# A nanobody against a Saccharibacteria NUDIX protein

The target is a NUDIX domain-containing protein from Candidatus Saccharibacteria. The binder, a 113-residue nanobody, covers a glutamate-rich helix, the strand beside it, and a loop leading into another strand. All structures and binding outcomes described here come from computation, not measurement.

Target sequence: MKPEIESSFIYNKQKILANWYTVTTKSRIPDLPWQQVYAIGNLNGQVPLITSLTCEKEFNLPGGRTEPGETIEQTIAREMIEECNMRVIEWQPLGYQHLTEPDGKQIFQFRVYAKLEKIGKFVNDPGGGVIKNTMVDLSQVNPLIKYGEIGERMVKLAKKYFTDERSCLEK

Starting nanobody: DVQLQASGGGSVQAGGSLRLSCVASQNIISFYKLGWYRQVPGSQRERVALINRGRISYAGSVEGRFTISRDNAKNSIYLQMNNLKPEDSAVYYCRAEGSETYWGQGTQVTVSS

Numbering runs sequentially along each chain and follows no antibody scheme. Edits are always in the nanobody, and each candidate is compared with the parent sequence, the best design up to that point.

## The acidic helix and CDR2

The first candidate carries Arg95His in CDR3, where the arginine forms salt bridges with target Glu67 and Glu82 and lies near target Arg78. It underperforms in silico. The complex cannot be modelled reliably, perhaps because a shorter, mostly neutral histidine cannot maintain those bridges.

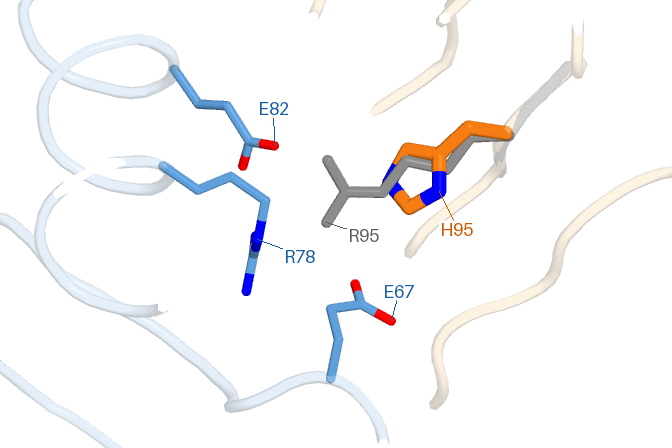
Arg95His overlaid on the parent's pose near target Glu67, Arg78 and Glu82, with the old side chain gray, the new one orange and target residues blue. These views use one predicted model apiece and draw its polar contacts as dashes; the text follows the consensus of the predictions, so the two can differ.

Arg55Leu changes a CDR2 residue that hydrogen-bonds to target Asn133 and the backbones of Glu83 and Ile131, while resting against Phe122 and Val130 to Lys132. This candidate comes out ahead in the prediction and becomes the parent sequence. Leucine gives up the hydrogen bonds but stays against target Phe122, Ile131 and Lys132. This largely greasy patch probably suits a nonpolar side chain better than a charged one.

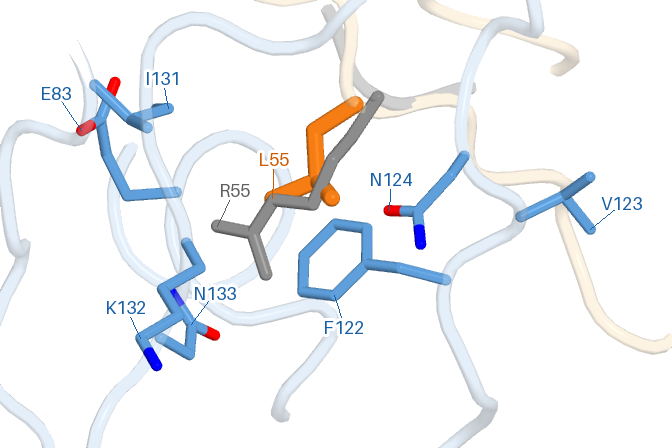
Arg55Leu among target Glu83, Phe122, Ile131, Lys132 and Asn133.

Asn52Asp, Arg53Lys and Ser57Pro arrive together in CDR2. Asn52 hydrogen-bonds to target Glu83 and the Glu82 backbone, Arg53 lies along target Val130 and Ile131, and Ser57 touches target Asn85 and Phe122. The candidate underperforms badly in silico, with no dependable binding geometry. Aspartate may be repelled by the glutamates, though proline could also distort the loop.

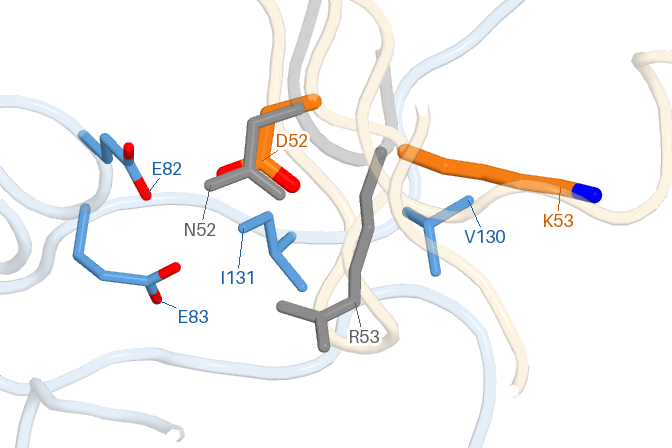
Asn52Asp and Arg53Lys overlaid on the parent's pose near target Glu82, Glu83, Val130 and Ile131.

Asn52Arg and Ser57Asp revisit two of those positions, alongside Ile56Leu. Ile56 pairs its backbone with target Val123 and leans on Val123 and Asp125. The prediction puts this candidate far behind and leaves its placement uncertain. Arginine may be too long for position 52 despite its complementary charge, but the edits cannot be separated.

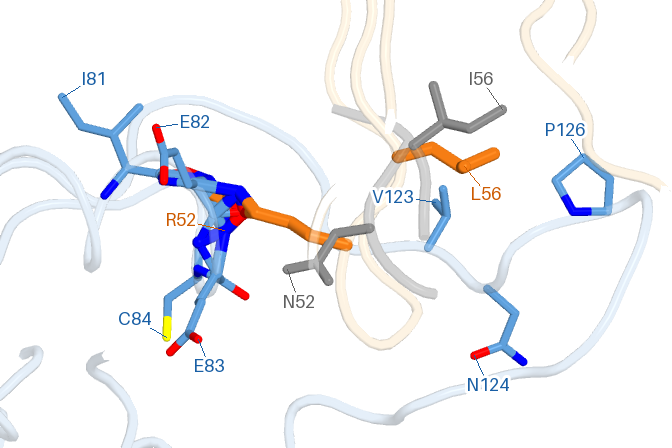
Asn52Arg and Ile56Leu near target Glu82, Glu83 and Val123.

## CDR3 and the surface around target Arg65

The next candidate combines Ile29Thr, Glu97Arg and Ser99Asp. Ile29 in CDR1 has no lasting target contact. In CDR3, Glu97 forms a salt bridge with target Arg65 but sits near Glu82, and Ser99 only grazes Arg65. The candidate outperforms by a wide margin in silico, and all three edits enter the parent sequence. Arg97 bridges to target Glu67, Glu79 and Glu82 and hydrogen-bonds to the Arg65 backbone, while the other two positions stay peripheral. Charge reversal facing an acidic cluster is the likeliest explanation, despite nearby target Arg65 and Arg78, although no candidate isolates it.

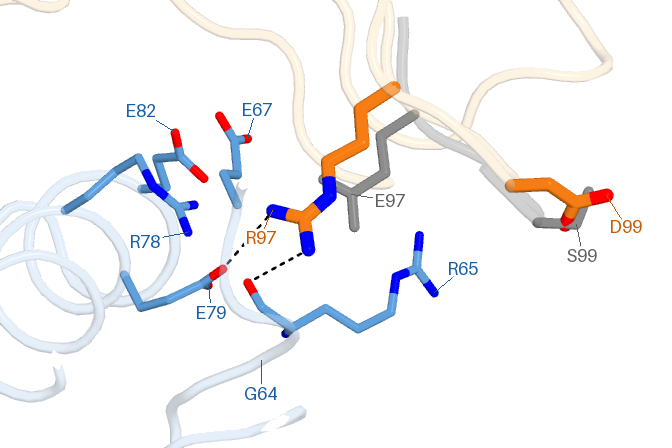
Glu97Arg and Ser99Asp beside target Arg65, Glu67, Arg78, Glu79 and Glu82.

## CDR2 along the target loop

Asn52Val and Gly54Val replace the asparagine bonded to target Glu82 and Glu83 and a glycine whose backbone pairs with target Asp125. The result falls far behind in the prediction. No trustworthy complex emerges. Valine's side chain cannot hydrogen-bond, and its branching may also strain the turn.

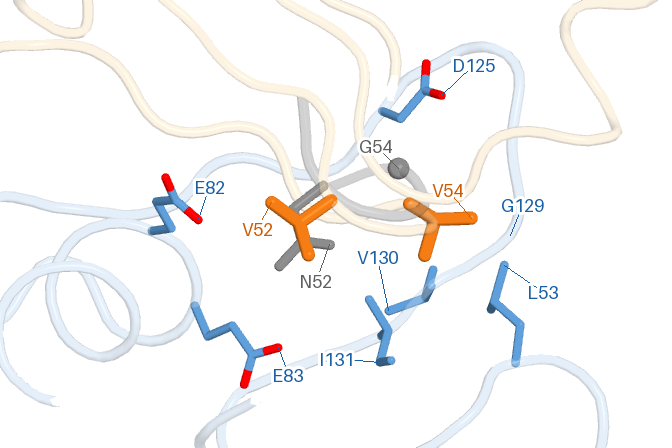
Asn52Val and Gly54Val near target Glu82, Glu83, Asp125 and Gly129.

Gly54Ser changes the same glycine, together with Asp99Asn at the fringe of target Arg65. This pair underperforms in silico. Ser54 keeps the Asp125 bond and adds hydrogen bonds to the target backbone at Gly129 and Ile131, while the Asn99 backbone bonds to Arg65. These gains do not explain the decline.

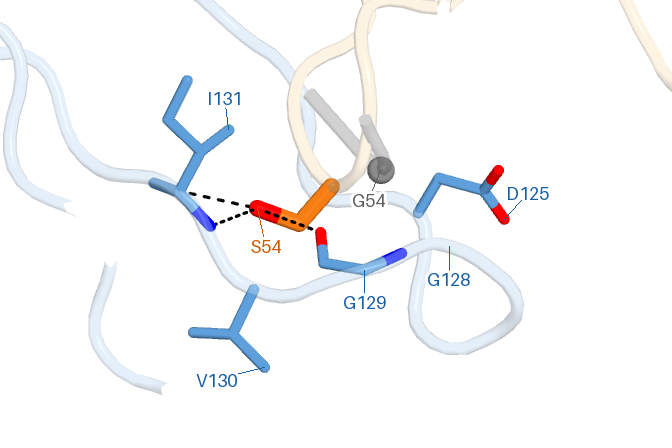
Gly54Ser beside target Asp125, Gly129 and Ile131.

Tyr32Phe alters a CDR1 residue that brushes target Arg65, and Ile56Val shortens the side chain against target Val123 and Asp125. The candidate comes out well behind in the prediction. Phe32 makes no steady contact, Val56 keeps Val123 but loses Asp125, and the nanobody's Asn52 loses its bond to target Glu83. Poorer filling at position 56 may contribute.

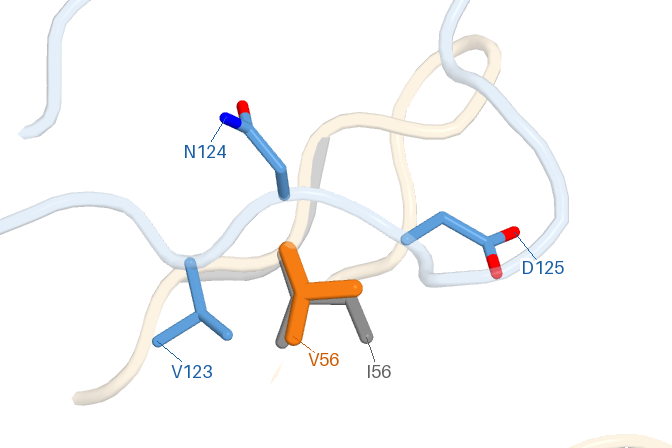
Ile56Val next to target Val123, Asn124 and Asp125.

Ile51Val, Gly54Tyr and Thr101Phe follow. Ile51 and Gly54 both meet target Asp125, and Thr101 in CDR3 hydrogen-bonds to target Glu67. In silico, the trio underperforms heavily. Val51 hardly reaches Asp125, Tyr54 spreads over target Gly128, Gly129 and Ile131, and Phe101 rests on target Glu67 and Pro68 without the hydrogen bond. The added aromatic surface apparently cannot make up for what is lost.

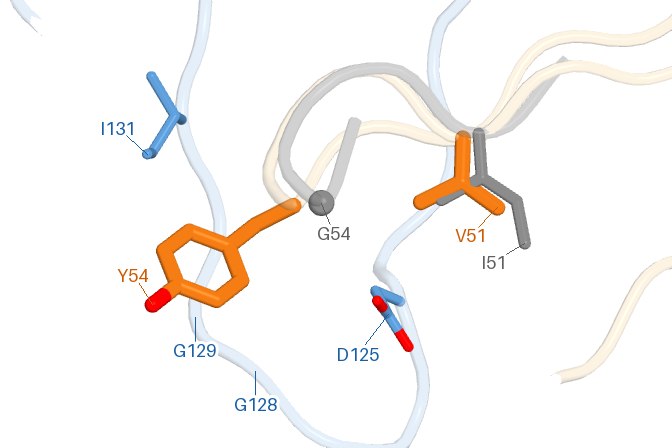
Ile51Val and Gly54Tyr near target Asp125, Gly128, Gly129 and Ile131.

## The charged cluster and the loop together

Ser57Asn, Arg97Ala and Asp99Gly change the serine against target Asn85 and Phe122, the arginine among the target glutamates, and the aspartate near target Arg65. This candidate lands far behind in the prediction. Asn57 gains a bond to the target's Glu82 backbone and Gly99 bonds to Arg65, but Ala97 has no lasting contact. The missing salt bridges are the probable cost.

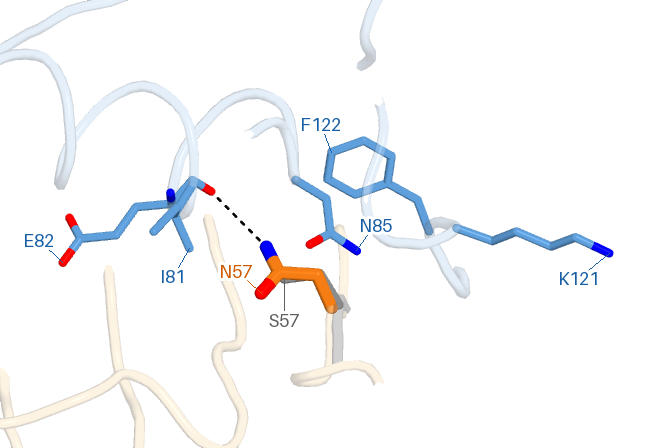
Ser57Asn near target Glu82, Asn85 and Phe122.

Ile56Glu, made alone, replaces the isoleucine lying on target Val123 and Asp125. It underperforms sharply in silico. Glutamate retains the backbone pairing and contact with Val123 but, like valine, loses Asp125. Negative charge near that aspartate probably adds to the penalty.

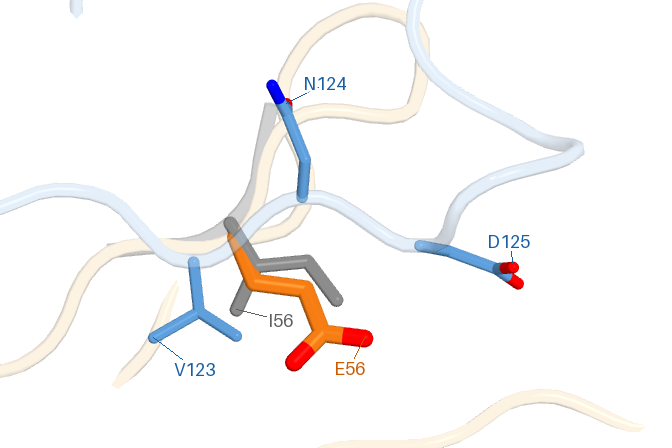
Ile56Glu beside target Val123, Asn124 and Asp125.

Asn52Gln, Ile56Pro and Ser57Tyr alter the residues facing target Glu82 and Glu83, Val123 and Asp125, and Asn85 and Phe122, respectively. The prediction places the candidate far behind, without settling on a binding mode. Proline lacks the amide hydrogen used in backbone pairing, and the two larger side chains may crowd the interface.

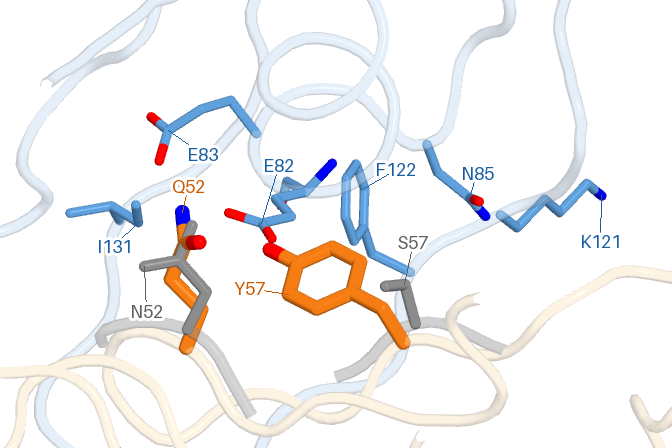
Asn52Gln and Ser57Tyr overlaid on the parent's pose near target Glu82, Glu83, Asn85 and Phe122.

Leu55Arg restores arginine at the target's Phe122 and Ile131 patch. With it come Arg97Gly, at the target glutamates, and Gly98Arg, where the backbone bonds to target Arg65. The candidate comes out behind in the prediction. Arg55 regains bonds to target Glu83 and Asn133, but neither Gly97 nor Arg98 holds a contact. Positive charge apparently does not work equally well one position along.

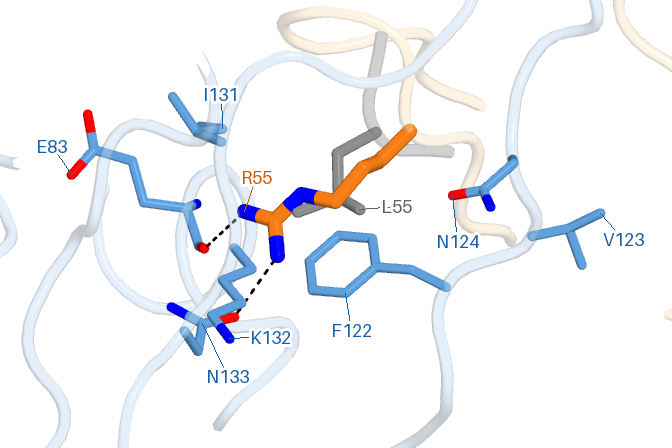
Leu55Arg among target Glu83, Phe122, Ile131 and Asn133.

Ile51Arg and Arg53Lys replace residues resting on target Asp125 and Ile131, respectively. Together they underperform in silico. Arg51 forms a salt bridge with Asp125 and Lys53 lies along target Val130 and Ile131, but the nanobody's Asn52 loses its bonds to target Glu82 and Glu83. That loss may outweigh the new bridge.

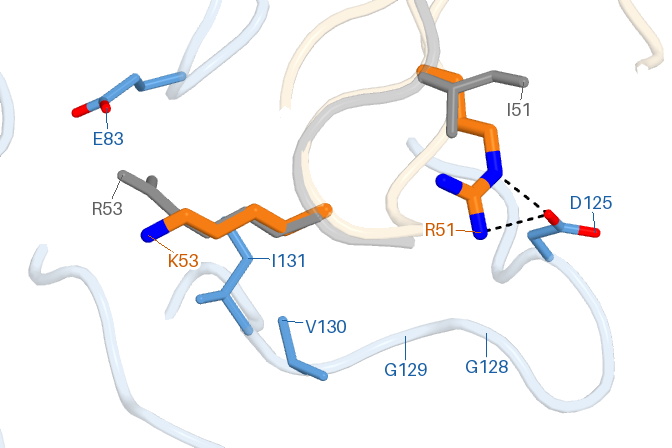
Ile51Arg and Arg53Lys near target Glu83, Asp125, Val130 and Ile131.

## CDR1 and the edges of CDR2

Tyr32Asp and Tyr58Phe change two tyrosines with only glancing contacts, the first with target Arg65 and the second with target Asn85 and Ile119. The candidate outperforms in silico and takes over as the parent sequence. Asp32 has no steady contact and Phe58 remains marginal, so the contacts leave the gain unexplained.

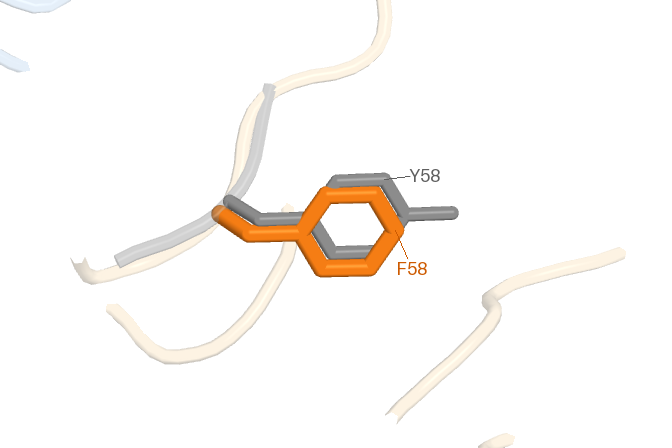
Tyr58Phe, with no target residue close enough to draw.

Lys33Asn edits the CDR1 lysine that forms salt bridges with target Glu79, Glu82 and Glu83. It comes out far behind in the prediction. Asn33 only skims Glu82, and the bonds from nanobody Asn52 to target Glu83 and from Arg47 to the target's Ile81 backbone also disappear. This site appears to need lysine's reach and charge.

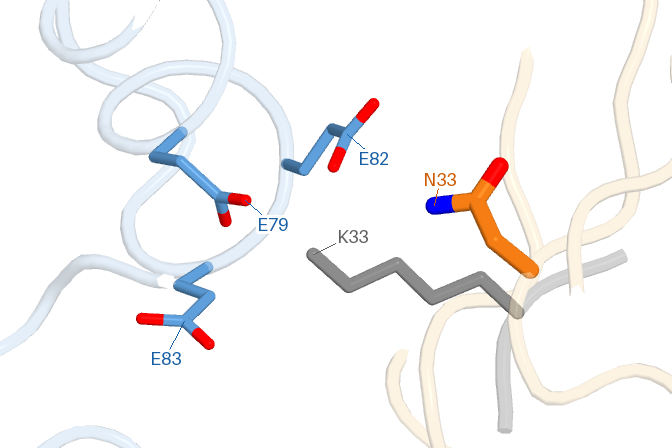
Lys33Asn facing target Glu79, Glu82 and Glu83.

Gly54His, Ser57Val and Gly98Glu change the residues meeting target Asp125, Asn85 and Phe122, and Arg65, respectively. The candidate underperforms severely in silico, and its modelled position is unreliable. Bulk in CDR2 or an extra acid near the target's glutamates could be responsible.

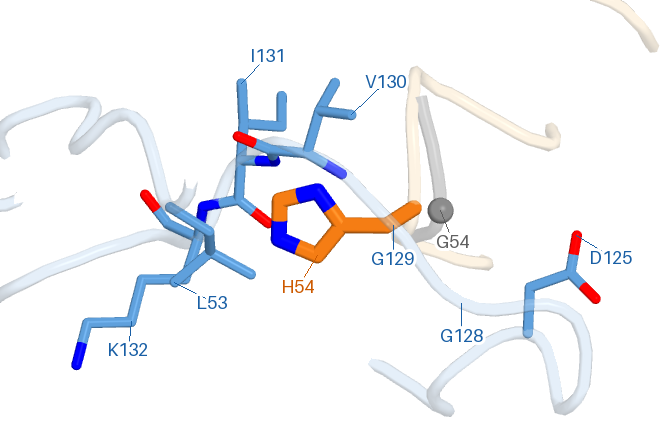
Gly54His overlaid on the parent's pose near target Asp125, Gly129 and Ile131.

## The whole interface

The best design carries Ile29Thr, Tyr32Asp, Arg55Leu, Tyr58Phe, Glu97Arg and Ser99Asp. It far outperforms the starting nanobody in silico, and its interface is predicted with confidence.

Final nanobody: DVQLQASGGGSVQAGGSLRLSCVASQNITSFDKLGWYRQVPGSQRERVALINRGLISFAGSVEGRFTISRDNAKNSIYLQMNNLKPEDSAVYYCRARGDETYWGQGTQVTVSS

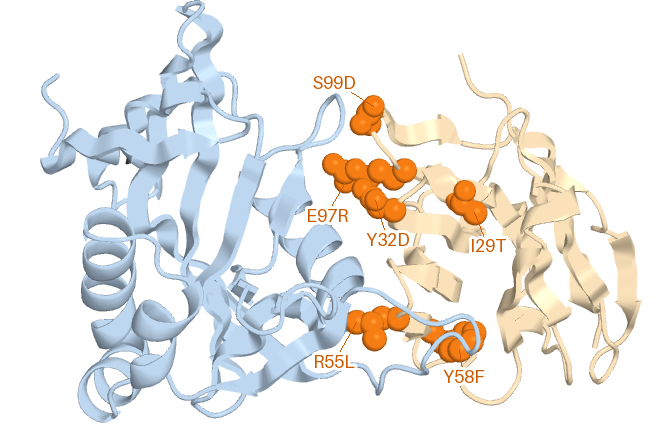
The final complex, with the target pale blue, the nanobody pale orange and side chains that differ from the start as orange spheres.

The predictions favor long, positive side chains facing target Glu67, Glu79, Glu82 and Glu83. Single edits support the nanobody's Lys33 and Arg95, and combined edits point to Arg97. Framework Tyr37, Arg47 and Arg70, never varied, add polar contacts with target Glu82, Asn85 and Asp125, respectively.

Along the target loop, the predictions favor nonpolar side chains: Leu55 against target Phe122 and Ile131, and Ile56 against target Val123 and Asp125. They also favor keeping the nanobody's small Asn52, Gly54 and Ser57, since every candidate changing them falls behind, though always with other edits present. The changes to avoid are removing positive charge from opposite the glutamates, placing an acid at position 56, and adding bulk or proline to CDR2, even where a substitution offers new modelled contacts.